The target is a carrier domain-containing protein from Streptomyces. Its binding site is a mostly helical surface, where a hydrophobic patch is bordered by acidic and basic side chains. The binder is a nanobody, and both chains are numbered sequentially, without an antibody numbering scheme. All structures and changes in binding described here are computed, not measured.

Target sequence: MNHTQASSASPLGGTDREAAAGRPAAGAVTGWVVAFLAEILDISPDEIDPTTPLDELGVDSATTLVLCAGLAARFGIPVRPRDVLDHFTADALGRHLAAALPAGV

Starting nanobody: EVQLVESGGGVVQPGRSLRLSCAASGFTLSDYEIHWVRQAPGKGLEWIGNINSGGSTKYNPSLKSLVTISRDDSTNTLYLQMNSLRAEDTAIYYCARMADEDDPVEDGYYWGKGTLVTVSS

Co-folded model of the target and the binder:
């Protein structure tokens, strides 16, 4: 299994530059996805491992649609059911949404 | 072929009521959980609620006092009753069902074409 070291480039990203650009880091988006899942599922965010498949967390067809609606509202971009179903962990979904933010994808 | 067809939309005045229909073909509604969802112009999807195979309903808490979902198994038709309509209820209304794992559906859900409701004085 390949071992990847953490990058020595600013892991926090330029402090004021992030605020100016308006694009959150992928880790921050994943954190928002975890927080929202915790709220929808009525569980502690600490119970959510971001690499756990969403169906193993209890996400069903209703929760998928609620996620789409809530995430679209929070990030101001369209979120389709396919976006959730194709990126079926909080981590994968967070990375997907972060890449789409302000880029217009 | 699985199809969902919404109808009953139109222009209504604020404060009025409206009932939407969703006719299903190619499957039995009472075998699946069916959702009502809406999309206001320029906005994302908003989940309204659902009805499960056993007939139990769940609703978006922000809409719960305004909507009722029901199903007529003899006609394979789902209904959305909306009361005390407001301008912000203007949207395209869809019924939706999650696709089975092996179904060749692009976004993972079967959707109708939608029915437009415009609430305008």
């Amino acid at each position: 299994m390949n071992h990847t070291q953490a990058s020595s480039a600013s892991p926090l990203g330029g402090t004021d530059r992030e605020a100016a650009a308006g694009r959150p880091a992928a880790g921050a988006v994943t954190g928002w996805v975890v927080a929202f899942l915790a709220e929808i599922l009525d569980i502690s965010p600490d119970e959510i491992d971001p690499t756990t498949p969403l169906d193993e967390l209890g996400v069903d067809s209703a929760t998928t649609l609620v996620l789409c609606a809530g995430l679209a509202a929070r990030f101001g971009i369209p979120v389709r059911p396919r976006d959730v179903l194709d990126h079926f962990t909080a981590d994968a979904l967070g990375r997907h949404l972060a890449a789409a933010l302000p880029a217009g994808v | 072929e699985v199809q969902l067809v919404e109808s009953g939309g139109g222009v209504v005045q604020p404060g009025r009521s409206l009932r939407l229909s969703c006719a299903a073909s190619g499957f039995t509604l009472s075998d699946y959980e069916i959702h009502w969802v809406r999309q206001a112009p320029g906005k994302g999807l908003e989940w309204i609620g659902n009805i499960n195979s056993g007939g139990s309903t769940k609703y978006n808490p922000s809409l719960k006092s305004l909507v009722t979902i029901s199903r007529d198994d003899s006609t394979n038709t789902l209904y959305l009753q909306m009361n005390s309509l407001r301008a912000e209820d203007t949207a395209i209304y869809y019924c939706a069902r999650m696709a089975d794992e092996d179904d060749p559906v692009e976004d993972g859900y079967y959707w109708g074409k939608g029915t437009l409701v415009t609430v305008s004085s």

In the starting model, the nanobody's His35, Trp47, Tyr109 and Trp111 gather around target Leu65. Target Ser61 forms hydrogen bonds with binder Glu33, His35 and Tyr109, while binder Met98 rests against target Ser61 and Leu85. Glu33 also lies near a like charge, target Asp60. Each candidate is made from, and compared with, the best design so far, called the working design.

## Candidate 1

I34V+G108R+Y109F is predicted to be beneficial. In CDR3, Gly108 only grazes target Leu85, whereas Arg108 lies against Arg82 and Leu85 and forms a salt bridge with Asp86. Arginine suits such a site, offering a hydrocarbon stem to the leucine and a positive tip to the acid.

Phe109 gives up the tyrosine's hydrogen bond to the target's Ser61 backbone and its contact with Thr64, but keeps Ser61, Leu65 and Pro81 as packing partners and adds Leu85. Binder Asp107 gains a salt bridge with target Arg80, while position 34, in CDR1, has no stable contact before or after. The CDR3 changes are the likelier cause, though none is isolated. All three substitutions enter the working design.

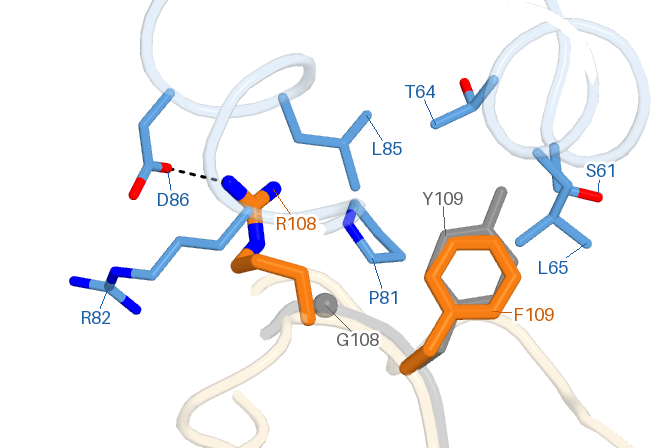
Y109F and G108R, with old side chains gray, new ones orange, and target residues, including Leu65, Leu85 and Asp86, blue. Dashes in these pictures mark polar contacts in a single prediction; some don't hold up in repeat predictions, and the text doesn't count them.

## Candidate 2

E33N+M98T+D107E gives much lower predicted affinity and is discarded. No reliable binding pose emerges, so explanations must be inferred from the old contacts. Threonine may fall short of target Ser61 and Leu85, which Met98 reaches. Glutamate keeps the charge of Asp107 but is longer, and may disturb its backbone hydrogen bond with target Arg82.

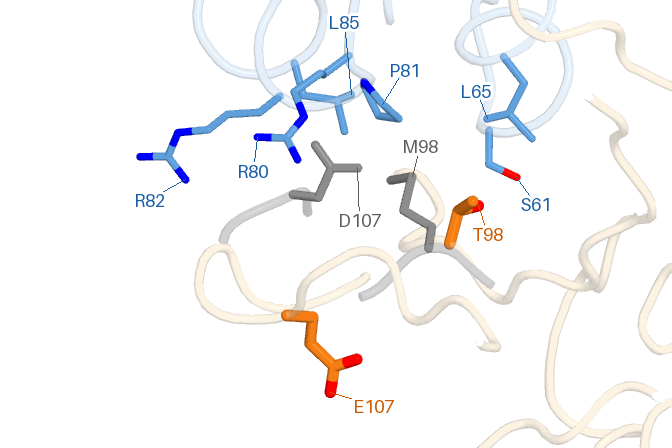
D107E and M98T, overlaid on the earlier pose near target Ser61, Arg80 and Leu85.

## Candidate 3

E33N+R108N+F109L is predicted to be strongly deleterious, and the working design stands. The pose is uncertain, but neutral Asn108 cannot form a salt bridge with target Asp86, and Leu109 offers less surface than phenylalanine to the hydrophobic patch.

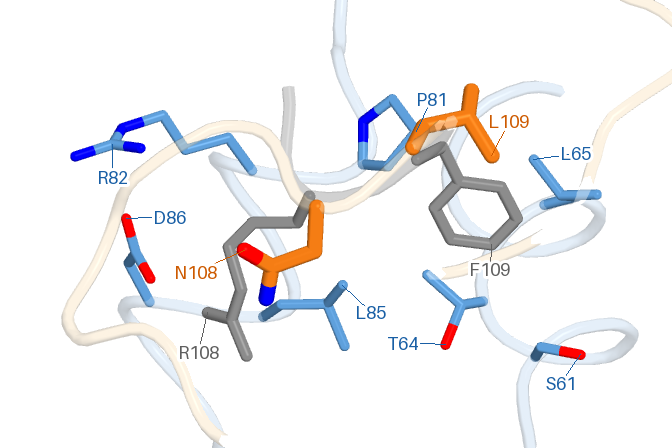
F109L and R108N on the earlier pose, with target Leu65, Leu85 and Asp86.

## Candidate 4

With M98E+D107N+R108G, predicted affinity is far lower, so nothing is kept. The complex cannot be modelled with confidence. Two substitutions remove the charges that pair with target Arg80 and Asp86, while Glu98 brings a carboxylate to a position that had touched hydrophobic Leu85.

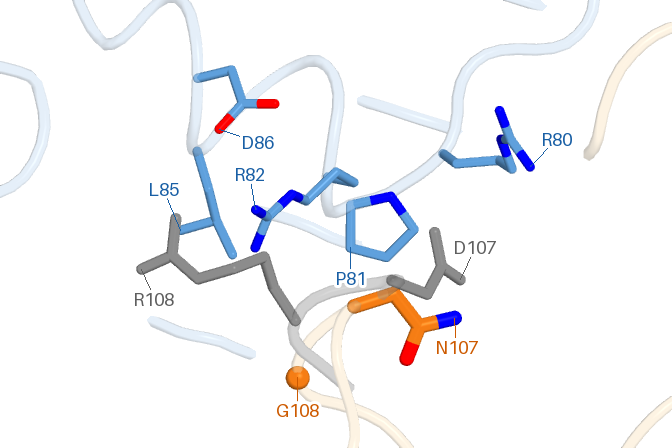
D107N and R108G with target Arg80, Arg82 and Asp86.

## Candidate 5

D107N+R108G+F109Y is rejected, being predicted to be highly deleterious. It returns binder positions 108 and 109 to their starting residues and neutralizes Asp107. Losing both CDR3 salt bridges may explain why no dependable pose is found.

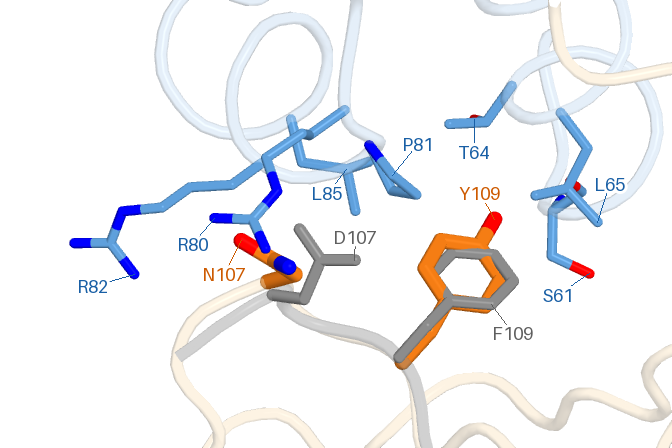
F109Y and D107N, superimposed on the earlier pose beside target Ser61, Leu65 and Arg80.

## Candidate 6

E33D+D107N+R108G sharply lowers predicted affinity and is set aside. The shorter acid in CDR1 arrives with the loss of the binder's partners for target Arg80 and Asp86. Since the pose is also unreliable, Asp33 cannot be judged separately.

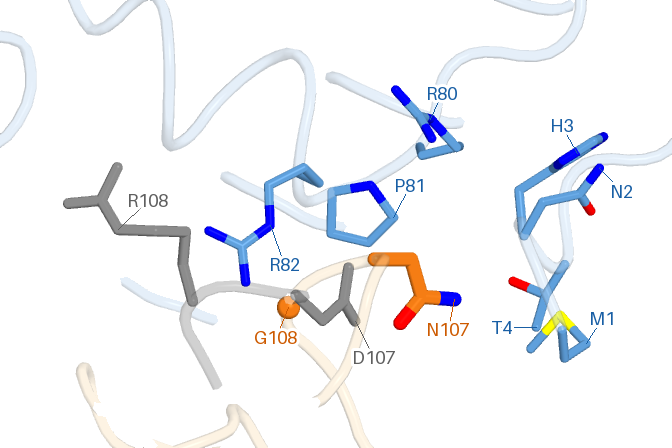
D107N and R108G with target Met1 to Thr4 and Arg80 to Arg82.

## Candidate 7

L29I+D107N is predicted to be strongly deleterious and is dropped. No convincing pose remains. Binder Leu29, in CDR1, has no stable target contact, so suspicion falls on Asp107, which touches target Arg80 and Pro81 and bonds to the Arg82 backbone. Asparagine is similar in size, suggesting that the carboxylate matters, whether for charge or loop shape. An effect of Ile29 on the fold is not excluded.

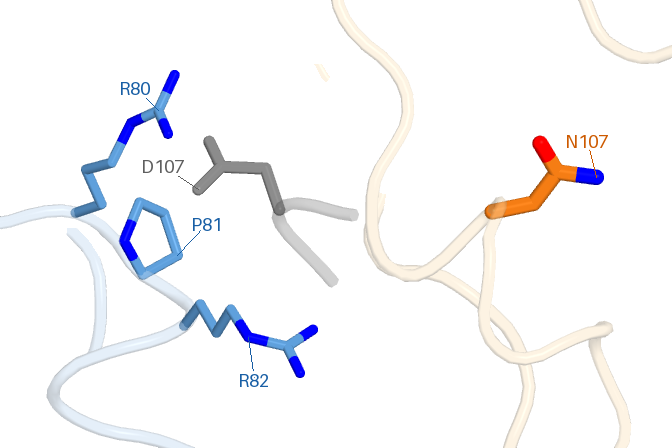
D107N on the earlier pose, beside target Arg80, Pro81 and Arg82.

## Candidate 8

For V34I+D107N+R108G, predicted affinity is much lower, leaving the working design unchanged. Ile34 restores a starting residue with no lasting target contact. The uncertain pose more plausibly reflects the removal of the CDR3 charges facing target Arg80 and Asp86.

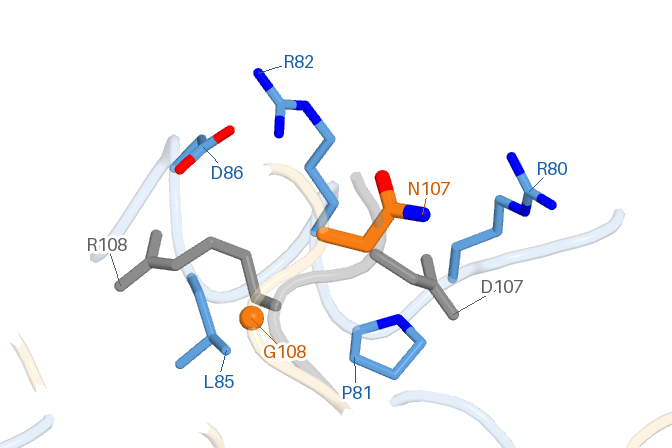
D107N and R108G, overlaid on the earlier pose near target Arg80, Leu85 and Asp86.

## Candidate 9

E106R+F109W is predicted to be very deleterious and is not retained. In the working design, CDR3 Glu106 makes a backbone hydrogen bond with target Arg82. An arginine here may repel that residue, and tryptophan may be too bulky for the space Phe109 fills. Without a trustworthy pose, both ideas remain conjecture.

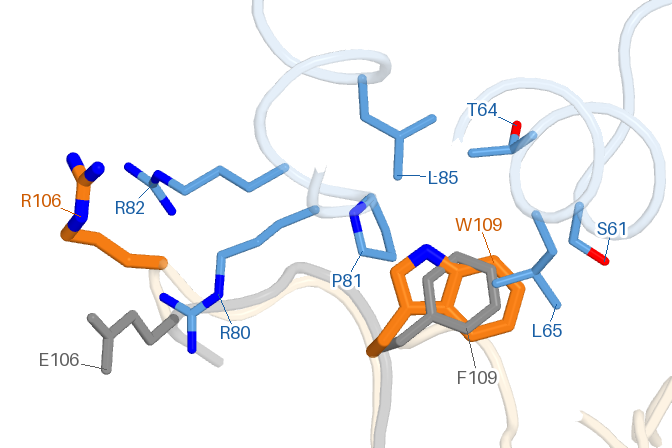
F109W and E106R on the earlier pose, with target Leu65, Pro81 and Arg82.

## Candidate 10

V34I+S56T+R108G has far lower predicted affinity and is discarded. Binder positions 34 and 56, the latter in CDR2, make no stable contact in either form. Gly108 loses the salt bridge to target Asp86 and merely brushes Arg82 and Leu85. The nanobody also shifts, parting its Trp47 from target Leu65 and breaking the bridge from its Asp107 to target Arg80. Arg108 may therefore help position the whole interface.

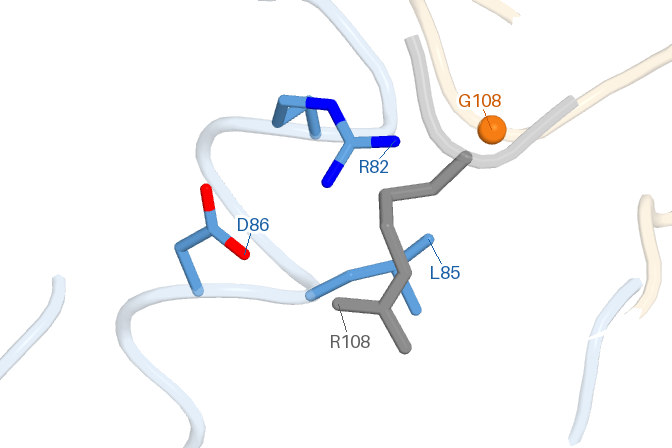
R108G with target Arg82, Leu85 and Asp86.

## Candidate 11

N50W+R108G+F109H is predicted to be severely deleterious, so it goes no further. In CDR2, a large ring replaces Asn50, which only skims target Ala62. In CDR3, the arginine disappears and a smaller, more polar ring replaces Phe109. Crowding or poorer packing could contribute, but the pose is too uncertain to say.

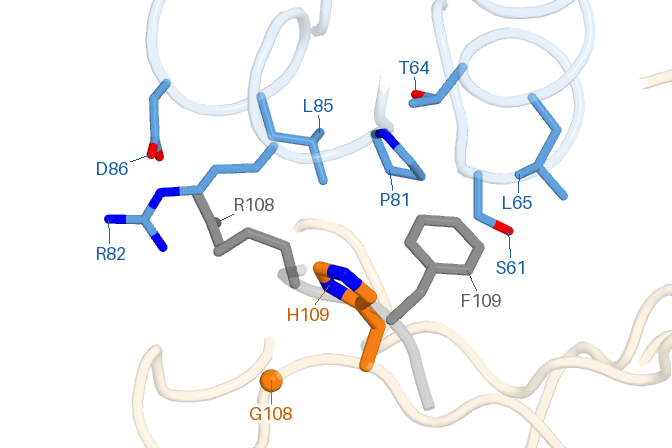
F109H and R108G, superimposed on the earlier pose beside target Leu65, Leu85 and Asp86.

## Candidate 12

E106Y+D107N+R108G greatly lowers predicted affinity and is rejected. It strips three consecutive charges from CDR3, and no reliable pose results. The old run of two acids and a base appears to complement the target's Arg80, Arg82 and Asp86.

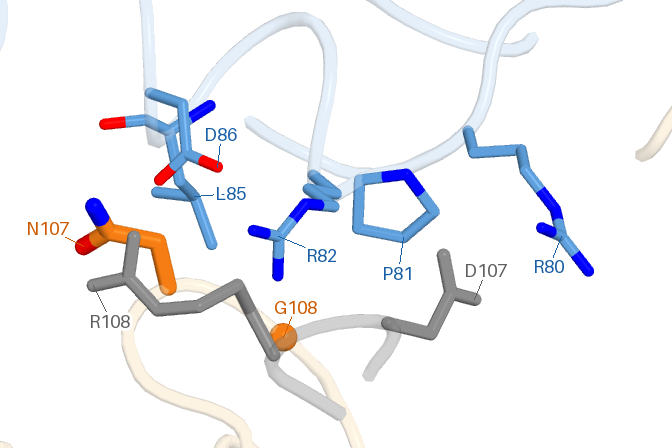
D107N and R108G on the earlier pose, facing target Arg80, Arg82 and Asp86.

## Candidate 13

M98I+E106D+R108G is predicted to be strongly deleterious and is not adopted. Contacts thin at each position. Branched Ile98 retains target Ser61 but loses Leu85, and the shorter Asp106 grazes Arg82 without a hydrogen bond. Gly108 gives up the Asp86 salt bridge and most of its packing. As in candidate 10, binder Asp107 also loses its bridge to target Arg80, suggesting that Arg108 supports its neighbor.

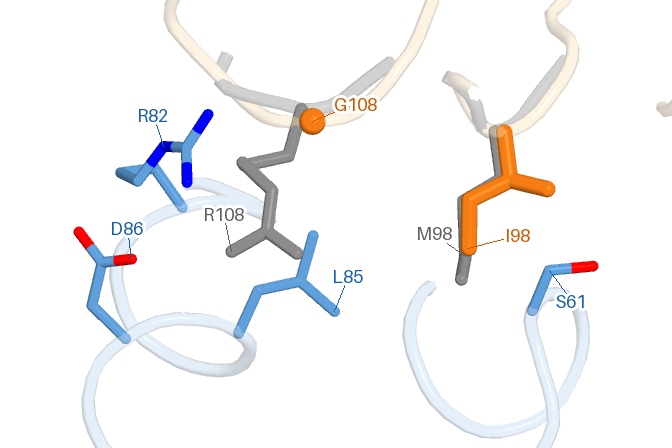
R108G and M98I with target Ser61, Arg82, Leu85 and Asp86.

## Candidate 14

With E106A+D107M+F109W, predicted affinity is much lower, and the working design stays. Nonpolar residues replace two binder acids beside target Arg80 and Arg82, while the ring at 109 grows. Lost charge complementarity or crowding could explain the lack of a credible pose.

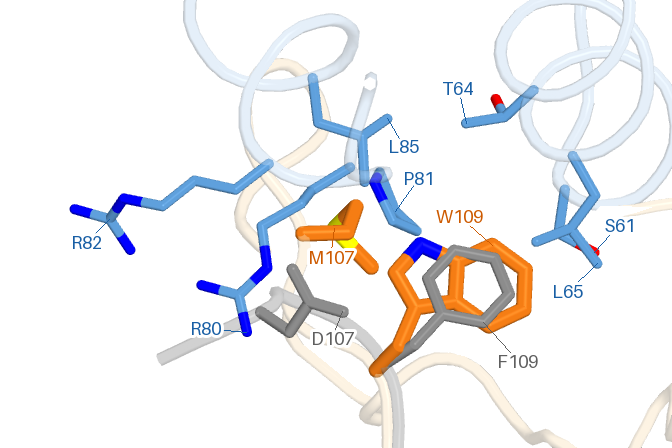
F109W and D107M, overlaid on the earlier pose near target Leu65, Arg80 and Arg82.

## Candidate 15

E33D+E101D is predicted to be beneficial. In CDR1, Asp33 remains near target Asp60 and lacks the glutamate's hydrogen bond to Ser61. Position 101, in CDR3, has no stable contact with either side chain. Binder Asp107 also loses its salt bridge with target Arg80, so the contacts do not explain the gain.

That bridge is evidently dispensable here. The apparent preference for Asp107 may owe more to the loop shape that holds it against target Pro81 and the Arg82 backbone. Both substitutions join the working design.

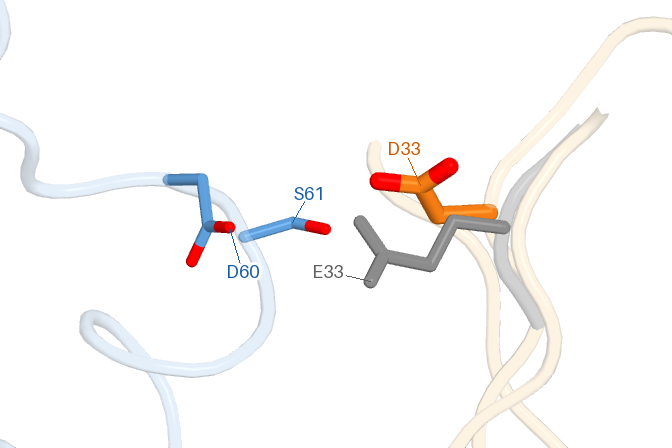
E33D beside target Asp60 and Ser61.

## Candidate 16

V105Y+D107Q+F109S gives far lower predicted affinity and is set aside. Binder Val105 has only a glancing contact with target Arg82, but the other two CDR3 positions are closely engaged. Serine cannot cover target Leu65, Pro81 and Leu85 as phenylalanine does, and Gln107 may unsettle the backbone pairing. No firm pose is available to check this.

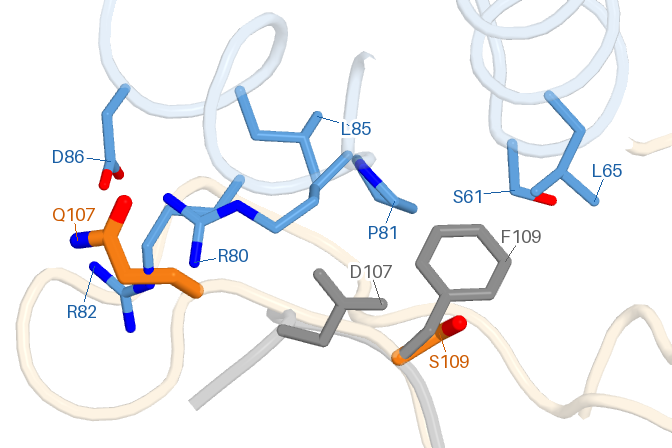
F109S and D107Q on the earlier pose, with target Leu65, Pro81 and Leu85.

## Candidate 17

D31N+M98Q+P104E gives higher predicted affinity. Gln98 keeps methionine's contacts with target Ser61 and Leu85. It has a similar reach, and its amide may suit a position beside a serine. Binder positions 31, in CDR1, and 104, in CDR3, make no stable contact before or after, although replacing proline could relax the loop. The contacts do not reveal which change is responsible, and all three are carried forward.

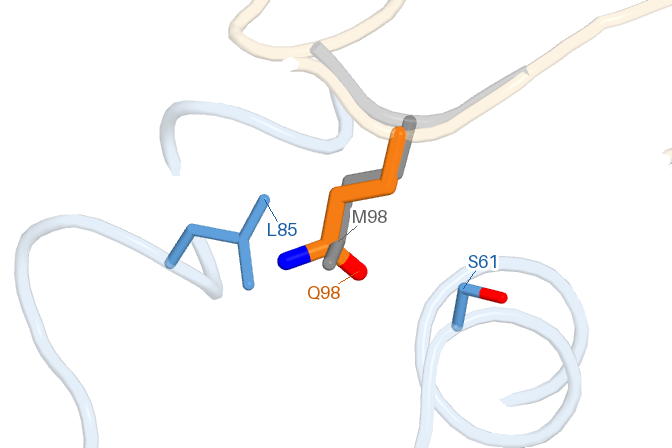
M98Q with target Ser61 and Leu85.

## Candidate 18

Q98M+D107N+F109Y is predicted to be highly deleterious and is dropped. Met98 and Tyr109 both fit the starting interface, so the absence of a reliable pose may stem mainly from replacing Asp107 beside target Pro81 and Arg82. The two reversions could still contribute.

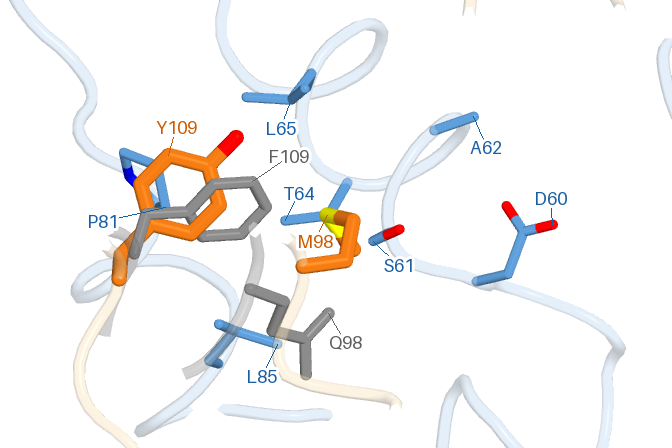
F109Y and Q98M, superimposed on the earlier pose near target Ser61, Leu65 and Leu85.

## Candidate 19

For Q98N+D107V, predicted affinity is much lower, and neither substitution is kept. The pose is uncertain. Asn98 may be too short to span target Ser61 and Leu85, while branched, nonpolar Val107 may distort the backbone that pairs with target Arg82.

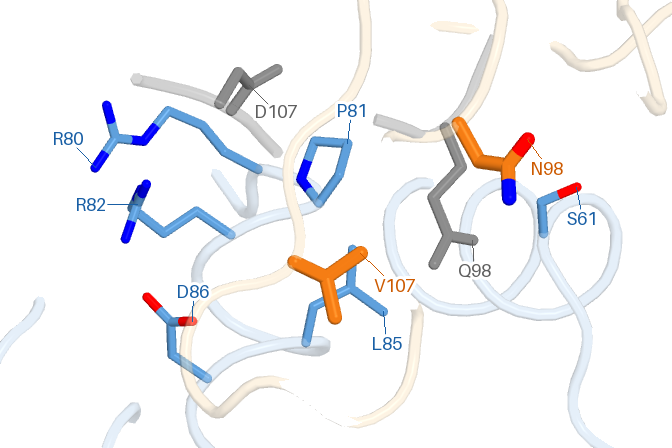
D107V and Q98N on the earlier pose, beside target Ser61, Arg82 and Leu85.

## The resulting design

Candidate 17 is the best overall, with far higher predicted affinity than the start and a confidently modelled interface. It carries D31N+E33D+I34V+M98Q+E101D+P104E+G108R+Y109F.

Final nanobody: EVQLVESGGGVVQPGRSLRLSCAASGFTLSNYDVHWVRQAPGKGLEWIGNINSGGSTKYNPSLKSLVTISRDDSTNTLYLQMNSLRAEDTAIYYCARQADDDDEVEDRFYWGKGTLVTVSS

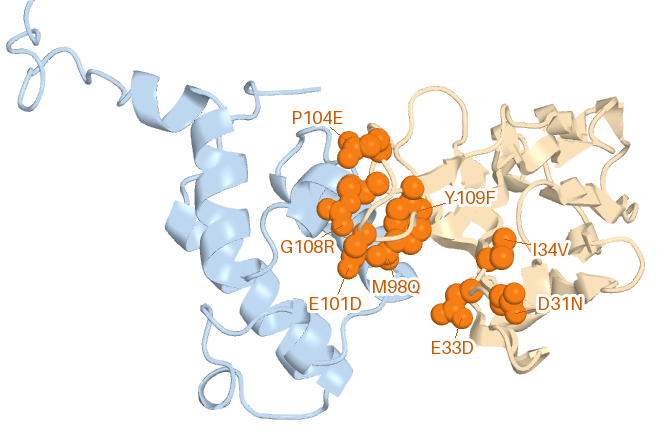
The final complex, with the target pale blue, the nanobody pale orange, and side chains that differ from the start as orange spheres.

The predictions favor a binder that surrounds target Leu65 with aromatic side chains. His35 and the framework residues Trp47 and Trp111 do this, although none is varied. Phe109 extends the cover to target Pro81 and Leu85. At position 98, a long, uncharged side chain such as glutamine or methionine spans target Ser61 and Leu85.

At the edges of the patch, the models favor positive partners for the target's acids: binder Arg108 for Asp86, despite the nearby like charge of Arg82, and CDR2 Lys58 for Asp60. Binder Val105, Glu106 and Asp107 hold target Arg82 through backbone hydrogen bonds, and aspartate is favored at 107 even without its salt bridge.

The predictions argue against replacing Asp107 or Arg108, exchanging Phe109 for something smaller, bulkier or more polar, shortening the side chain at 98, or altering Glu106. Because every candidate combines substitutions, these preferences are inferred from recurring patterns, most clearly at positions 107 and 108.